Designing a small binder for a KGK family protein

How can a small protein cover an oily patch while also satisfying the backbone groups and charges around it? That is the problem posed by this site on a KGK family protein from Nostocaceae, where helices and loops lie beside an exposed strand. The structures and binding outcomes here are all predictions, with no affinity experiments behind them.

The target, possibly one domain of the protein: MKNKCILLDCVDDVVLFEKDTYKISRLRELLIQQFIKKWRQEIRTYKTQLTNDSVGSLFANISAGDESIPFSEVKLNAVKDCQVLKADGRGWQKGKLEIQIFIYPNINERNNLVIEFYPYEPI

The starting 81-residue minibinder: GLKASIRVERDEEERKVSIIIDFTLNGKEAKRQIKPIYFGEDDDFSMAIRSLPTDDPDVIAFEFELDDDVFNMTLRPANLQ

Backbone model:
Amino acid sequence: MKNKCILLDCVDDVVLFEKDTYKISRLRELLIQQFIKKWRQEIRTYKTQLTNDSVGSLFANISAGDESIPFSEVKLNAVKDCQVLKADGRGWQKGKLEIQIFIYPNINERNNLVIEFYPYEPI
Amino acid sequence: GLKASIRVERDEEERKVSIIIDFTLNGKEAKRQIKPIYFGEDDDFSMAIRSLPTDDPDVIAFEFELDDDVFNMTLRPANLQ
Repeated sequence: MKNKCILLDCVDDVVLFEKDTYKISRLRELLIQQFIKKWRQEIRTYKTQLTNDSVGSLFANISAGDESIPFSEVKLNAVKDCQVLKADGRGWQKGKLEIQIFIYPNINERNNLVIEFYPYEPI
Repeated sequence: GLKASIRVERDEEERKVSIIIDFTLNGKEAKRQIKPIYFGEDDDFSMAIRSLPTDDPDVIAFEFELDDDVFNMTLRPANLQ
């Protein structure tokens, strides 16, 4: 049976994730902050103390010789088990969150976060 | 579109890990990019990359492991005209 995606579009929708509960609006803020922090976190380099590399700096472009190919979009994807309580009175539903973060390192676009919920049992 | 393969090579003598990208863009000449990351003598540093399949010919998809962190990533190059 195919899982259907459910949008978590009400501000009062609640997600239970790793034993903590979050309103969806707060979860969105925390997720993008945590991913961006990891994206920019310095990778240790003892020999090049003047250069601080991060995951973001490694994958911002492709360069070979004189040619540089910038990336317009970087997508990070994660899938996590969770429970969701929609503000519709159905109670808690178990399923998976698919979390997609879009980062635009070389154009003037805001980062974007897409969260989709896939319940284990059909609605 | 972009066709690429990506891997990691470790050199214990020079204490570096290199991310190696072999690529072509729109069928142009094959190129290779090497991004070295140097590590210290006492570092418990690990990095791994595994290419992932993708239906989109214009992206590079891979799993990137840095120590205990795993990133499932797709990268889309900008259109350079």

The binder's last strand pairs with the target's strand, while its sheet covers target Leu58, Phe59 and Ile62. Each mutant is built on and compared with the template, the best design so far. Residues belong to the binder unless marked as the target's.

Q: What happens with serine in place of Asp43, a loop residue touching target Tyr46, and glutamate in place of Thr74, which pairs with target Lys75?

A: The modelled interaction gets stronger, and this becomes the template. Ser43 makes no steady contact, while Glu74 keeps the backbone pairing. An acid beside lysine plausibly helps, though neither mutation is tested alone.

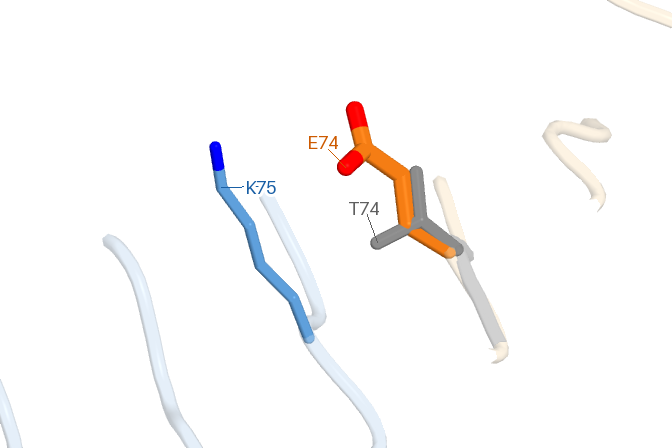
Glutamate in place of Thr74 beside target Lys75, with the old side chain gray, the new one orange and target residues blue. Dashes in these pictures mark polar contacts in a single prediction; some don't hold up in repeat predictions, and the text doesn't count them.

Q: What about leucine in place of Phe45, on target Ile43, and tyrosine in place of Phe71, on target Leu76?

A: The modelled interface improves, and both mutations are carried forward. Loop residue Leu45 only grazes the target, but Tyr71 touches target Val55 as well as Leu76. Elsewhere, Ile21 reaches target Phe71 and Gln33 bonds to the target Ile69 backbone, so the benefit may be distributed.

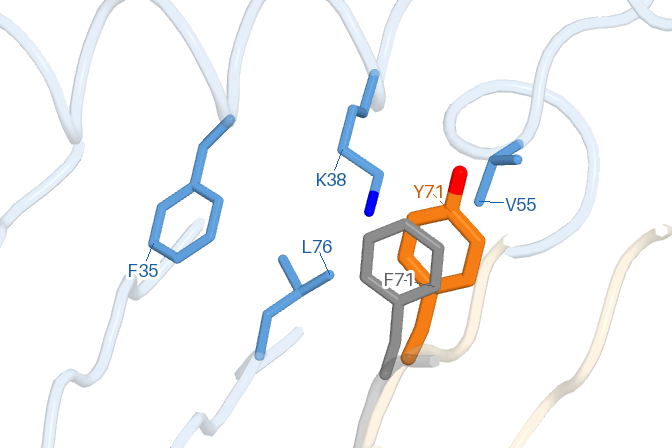
Tyrosine in place of Phe71, with target Phe35, Lys38, Val55 and Leu76.

Q: Next comes isoleucine in place of the lightly engaged Leu45, with lysine in place of Glu74, now modelled in a salt bridge with target Lys75. How does that fare?

A: This is a poorer predicted binder. Ile45 remains marginal and the backbone pairing at 74 survives, but the binder moves. Repulsion between the neighboring lysines is the likely cause.

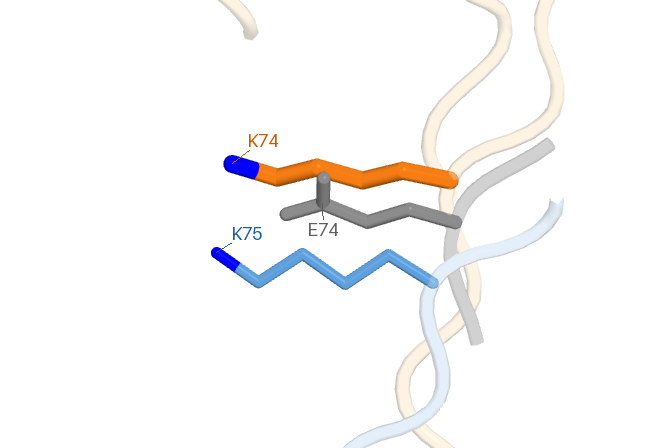
Lysine in place of Glu74, beside target Lys75.

Q: Phe23 contacts target Ile69 and Phe71, and Pro77 also rests on that ring. What of methionine in place of Phe23 and lysine in place of Pro77?

A: The pair is expected to reduce affinity. Met23 turns to target Ile62 and Lys77 to target Ile69. Both leave target Phe71, suggesting that this ring needs nonpolar cover.

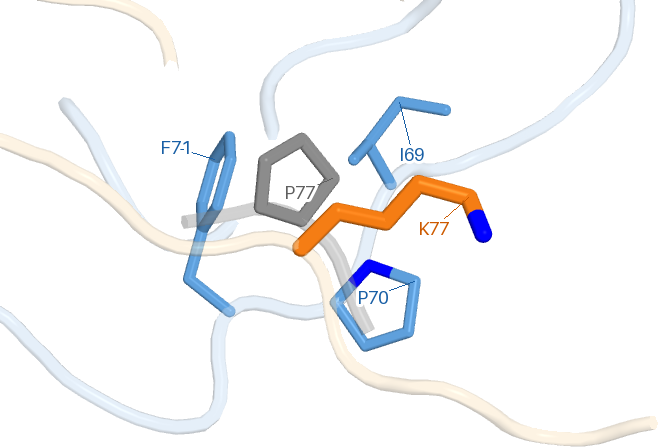
Lysine in place of Pro77, with target Ile69, Pro70 and Phe71.

Q: How about phenylalanine in place of Tyr38, which brushes target Thr45, and methionine in place of Leu66, on target Ile43?

A: The modelled interaction gets weaker. Phe38 stays peripheral and Met66 still meets target Ile43, so local contacts explain little. Farther away, Ile21 loses target Phe71.

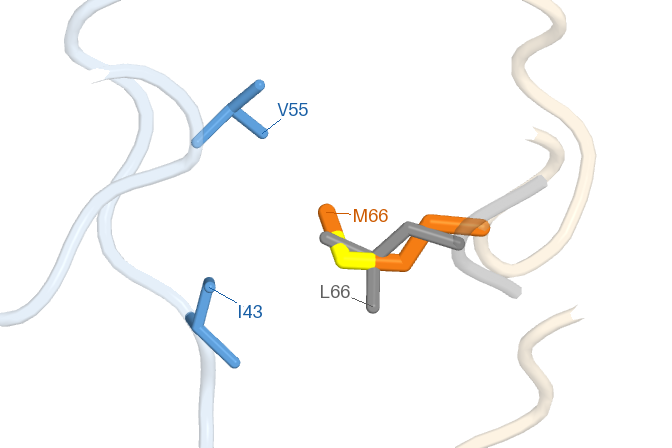
Methionine in place of Leu66, with target Ile43 and Val55.

Q: Tyr71 lies against target Val55 and Leu76. Arg76 pairs with the backbone of target Ser72 and Glu73 and forms a salt bridge with the latter. What follows from proline in place of Tyr71 and leucine in place of Arg76?

A: The predicted damage is severe, and no reliable complex emerges. Proline lacks the backbone hydrogen that strands use for pairing, and leucine cannot form a salt bridge. Either could be responsible.

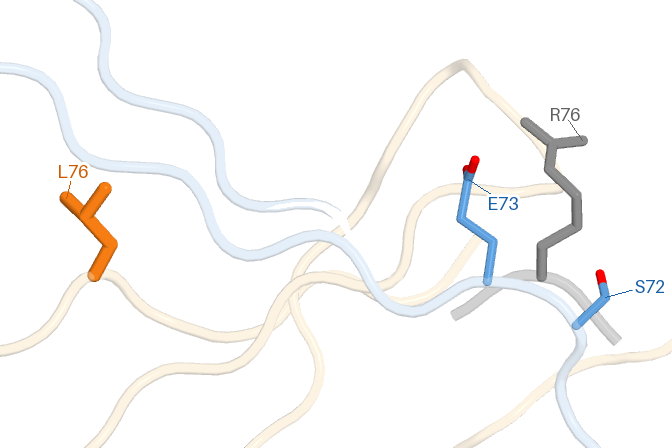
Leucine in place of Arg76, laid onto the earlier pose, with target Ser72 and Glu73.

Q: And methionine in place of Leu45, at the fringe near target Ile43, with asparagine in place of Arg76, the partner of target Glu73?

A: The modelled interface deteriorates sharply, leaving the binder's placement uncertain. Since Leu45 makes so little contact, suspicion falls on the short, neutral Asn76.

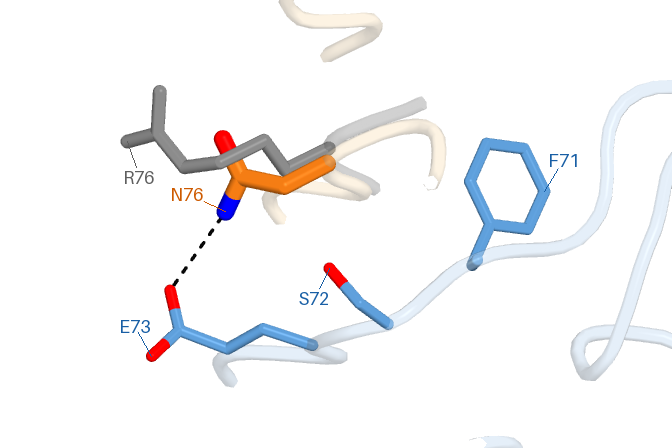
Asparagine in place of Arg76, with target Phe71, Ser72 and Glu73.

Q: Leu66 touches target Ile43, and Ala78, just past the last strand, bonds to the target Pro70 backbone. What about phenylalanine in place of Leu66 and valine in place of Ala78?

A: Predicted affinity falls. Phe66 switches to target Gln41 and Val55, while Val78 adds target Phe71 and Ser72. The extra bulk may explain why the binder repositions and Ile19 loses target Phe59.

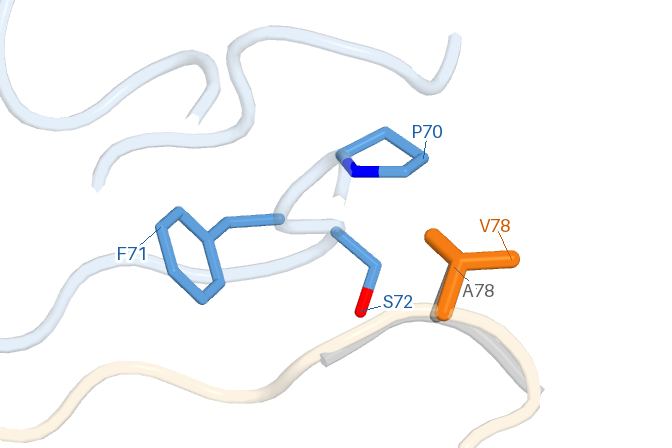
Valine in place of Ala78, with target Pro70, Phe71 and Ser72.

Q: What comes of leucine in place of Phe64, on target Phe59, and asparagine in place of Asp67, a loop residue without a steady partner?

A: The pair is predicted to be tolerated, with little change, and the template stays. Leu64 only skims target Val55 and Phe59, while Asn67 bonds to the target Arg44 backbone. Loss and gain may cancel.

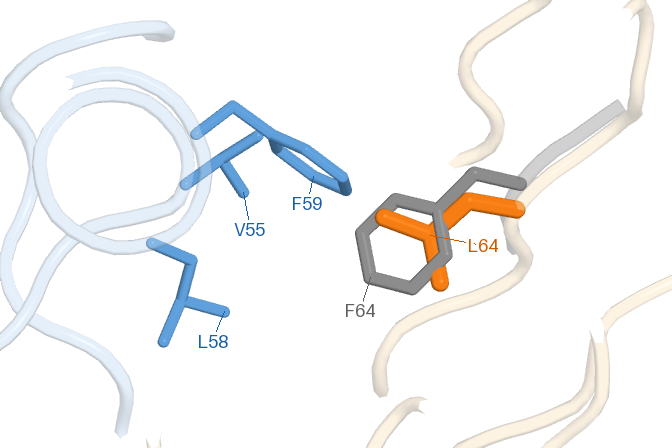
Leucine in place of Phe64, with target Val55, Leu58 and Phe59.

Q: How does the binder take isoleucine in place of Phe39, on target Thr45, and threonine in place of Ala78, on target Pro70?

A: The result is a poorer predicted binder. Ile39 keeps its contact and Thr78 adds hydrogen bonds to the target backbone, yet Ile21 and Phe23 lose nonpolar contacts. Like valine, threonine branches near the backbone and may fit awkwardly here.

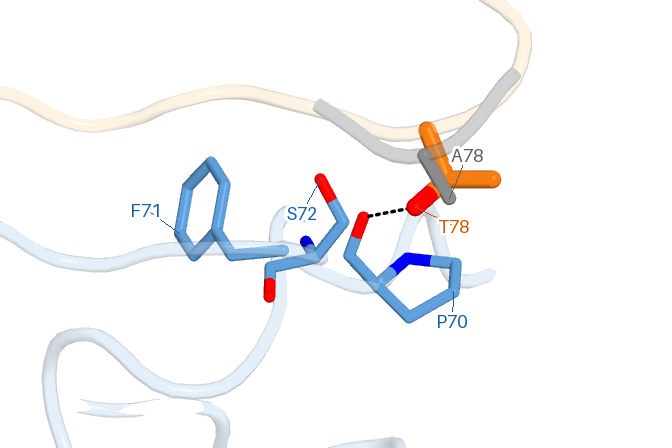
Threonine in place of Ala78, with target Pro70, Phe71 and Ser72.

Q: Phe39, Arg76 and Pro77 meet target Thr45, Glu73 and Phe71, respectively. What about asparagine in place of Phe39, glutamine in place of Arg76 and tryptophan in place of Pro77?

A: The modelled interaction gets far weaker, with no trustworthy arrangement. Glutamine removes the charge and tryptophan may crowd the strand's end, but the effects cannot be separated.

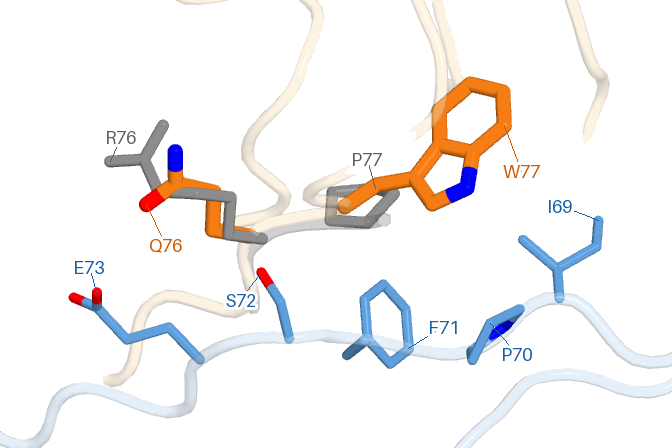
Glutamine in place of Arg76 and tryptophan in place of Pro77, with target Ile69 through Glu73.

Q: Phe39 rests on target Thr45, Gly40 grazes target Tyr46, and Gln81 has no steady contact. What of leucine in place of Phe39, alanine in place of Gly40 and asparagine in place of Gln81?

A: These are predicted to be damaging. Leu39 and Ala40 only brush the target loop, and Asn81 stays free. Ile19, Ile21 and Phe23 all lose nonpolar contacts, which probably outweighs gains elsewhere.

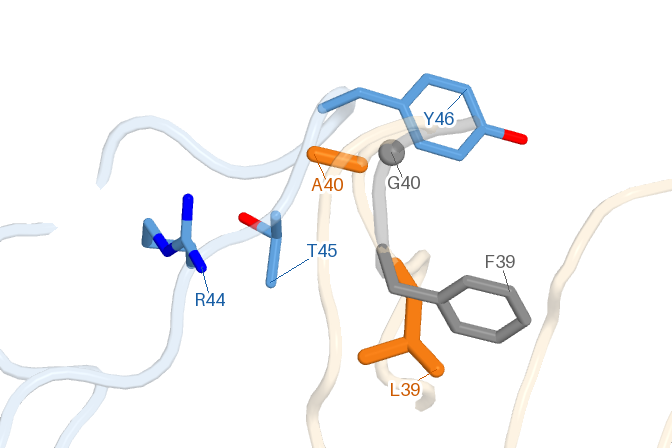
Alanine in place of Gly40 and leucine in place of Phe39, with the old binder laid onto the new pose, beside target Arg44, Thr45 and Tyr46.

Q: Ile34 skims target Ile62, Tyr71 meets target Val55 and Leu76, and Leu80 covers target Ile69. What about leucine in place of Ile34, phenylalanine in place of Tyr71 and valine in place of Leu80?

A: The modelled interface deteriorates. Leu34 finds target Leu58, and the ring at 71 keeps its partners and adds target Lys38. Val80, however, loses its contact. Its shorter reach or the missing tyrosine hydroxyl could matter.

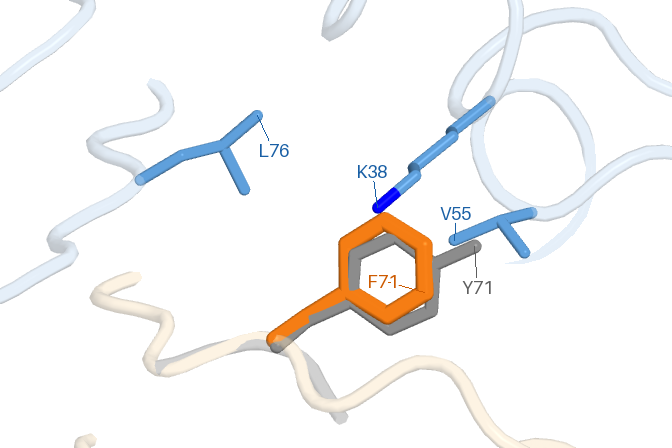
Phenylalanine in place of Tyr71, with target Lys38, Val55 and Leu76.

Q: Asp42 and Leu45 lightly touch target Tyr46 and Ile43, respectively, while Arg76 engages target Glu73. How about asparagine in place of Asp42, glutamate in place of Leu45 and lysine in place of Arg76?

A: This is expected to reduce affinity greatly, and the model settles on no dependable complex. Lysine retains the charge, so arginine's broad hydrogen-bonding tip may matter. An acid near the oily target Ile43 could also hurt.

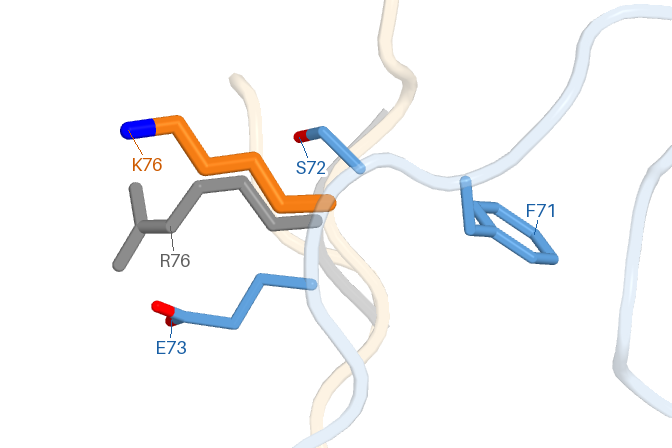
Lysine in place of Arg76, with target Phe71, Ser72 and Glu73.

Q: Lys35 bridges to target Asp53, Leu75 nestles among target Phe59, Phe71 and Val74, and Arg76 holds target Glu73. What happens with proline in place of Lys35, glycine in place of Leu75 and phenylalanine in place of Arg76?

A: It is a much poorer predicted binder, with no credible placement. Proline and glycine both tend to destabilize strands, and the mutations remove charged partners and a central nonpolar side chain. Any of these might suffice.

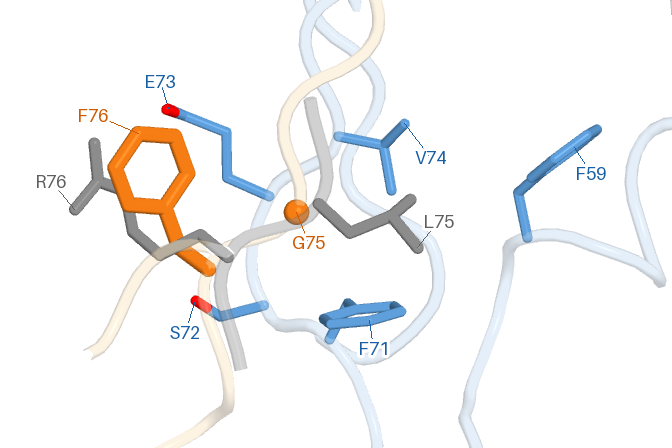
Phenylalanine in place of Arg76 and glycine in place of Leu75, with target Phe59 and Phe71 through Val74.

Q: Phe23 covers target Ile69 and Phe71, Gln33 bonds to the target Ile62 and Ile69 backbone, and Phe64 meets target Phe59. What about methionine in place of Phe23, leucine in place of Gln33 and valine in place of Phe64?

A: The modelled interaction weakens drastically, and the complex becomes uncertain. Losing aromatic cover together with glutamine's hydrogen bonds is probably too much.

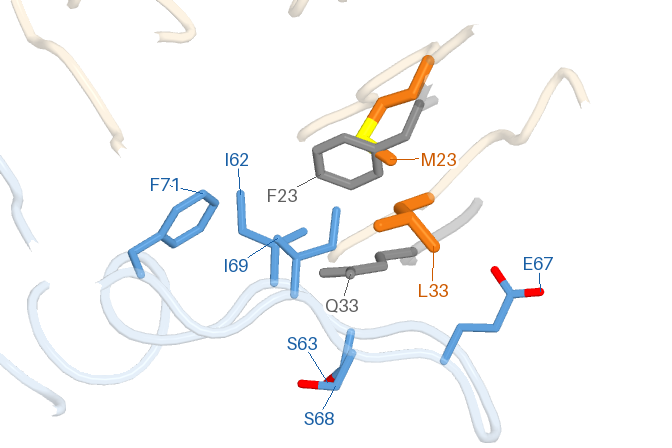
Leucine in place of Gln33 and methionine in place of Phe23, with target Ile62, Ser63, Glu67, Ser68, Ile69 and Phe71.

Q: Ile19 touches target Phe59, Ile21 touches target Ile62 and Phe71, and Val70 has no steady partner. What of valine in place of Ile19, phenylalanine in place of Ile21 and proline in place of Val70?

A: The modelled interface improves greatly, making this the template. Val19 meets target Leu58, Phe21 spans target Phe59 and Ile62, and the Pro70 backbone bonds to target Lys38. Leu2 and Phe23 also reach target Ile62. The smaller valine may make room for the new ring, though credit belongs to the set.

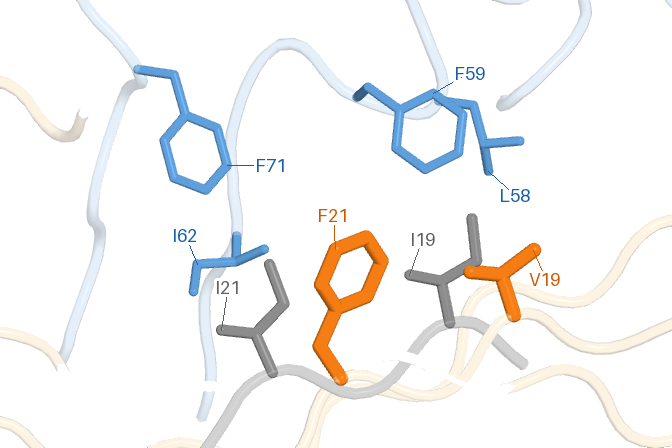
Phenylalanine in place of Ile21 and valine in place of Ile19, with target Leu58, Phe59, Ile62 and Phe71.

Q: Lys31 forms salt bridges with target Asp66 and Glu67, while Phe39 now just grazes target Tyr46. How about histidine in place of Lys31 and leucine in place of Phe39?

A: Predicted affinity drops steeply. His31 retains only target Ala64, Leu39 has no steady contact, and Val19 and Phe23 lose partners. Histidine is shorter and mostly neutral, so the lost salt bridges are a likely cause.

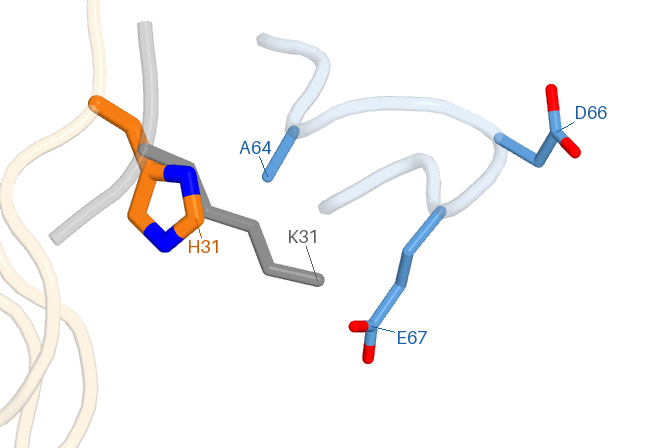
Histidine in place of Lys31, with target Ala64, Asp66 and Glu67.

The best design carries Val19, Phe21, Ser43, Leu45, Pro70, Tyr71 and Glu74. It is a far better predicted binder than the start, with a confidently modelled interface.

Its sequence: GLKASIRVERDEEERKVSVIFDFTLNGKEAKRQIKPIYFGEDSDLSMAIRSLPTDDPDVIAFEFELDDDPYNMELRPANLQ

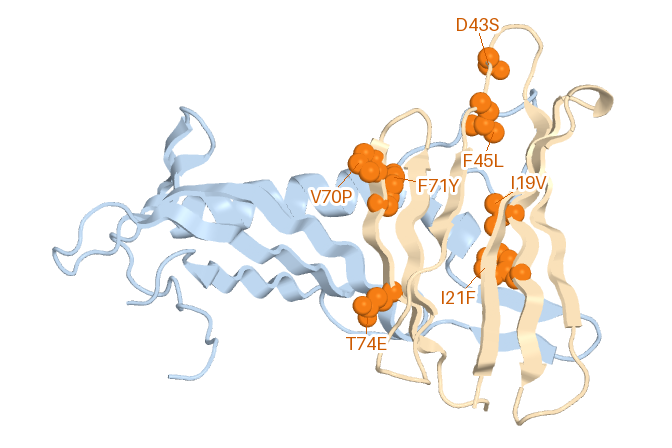
The final complex, with the target pale blue, the binder pale orange and side chains that differ from the start as orange spheres.

The predictions favor a binder that pairs its backbone along target Pro70 to Asn77 and covers the adjoining oily patch. That cover comes from rings at 21 and 23, compact nonpolar residues at 19 and 77, and leucines at 75 and 80. Tyr71 and Pro70 suit the region around target Lys38, and Gln33 supplies hydrogen bonds at the patch's edge.

They also favor complementary charges: Lys31 for target Asp66 and Glu67, Glu74 for target Lys75, and Arg76 for target Glu73. Every mutant lacking Arg76 fares far worse in the models, although each has other mutations too. The changes to be wary of are lysine at 74, branched residues at 78, proline or glycine within the paired stretch, and new peripheral contacts that cost nonpolar cover at the center.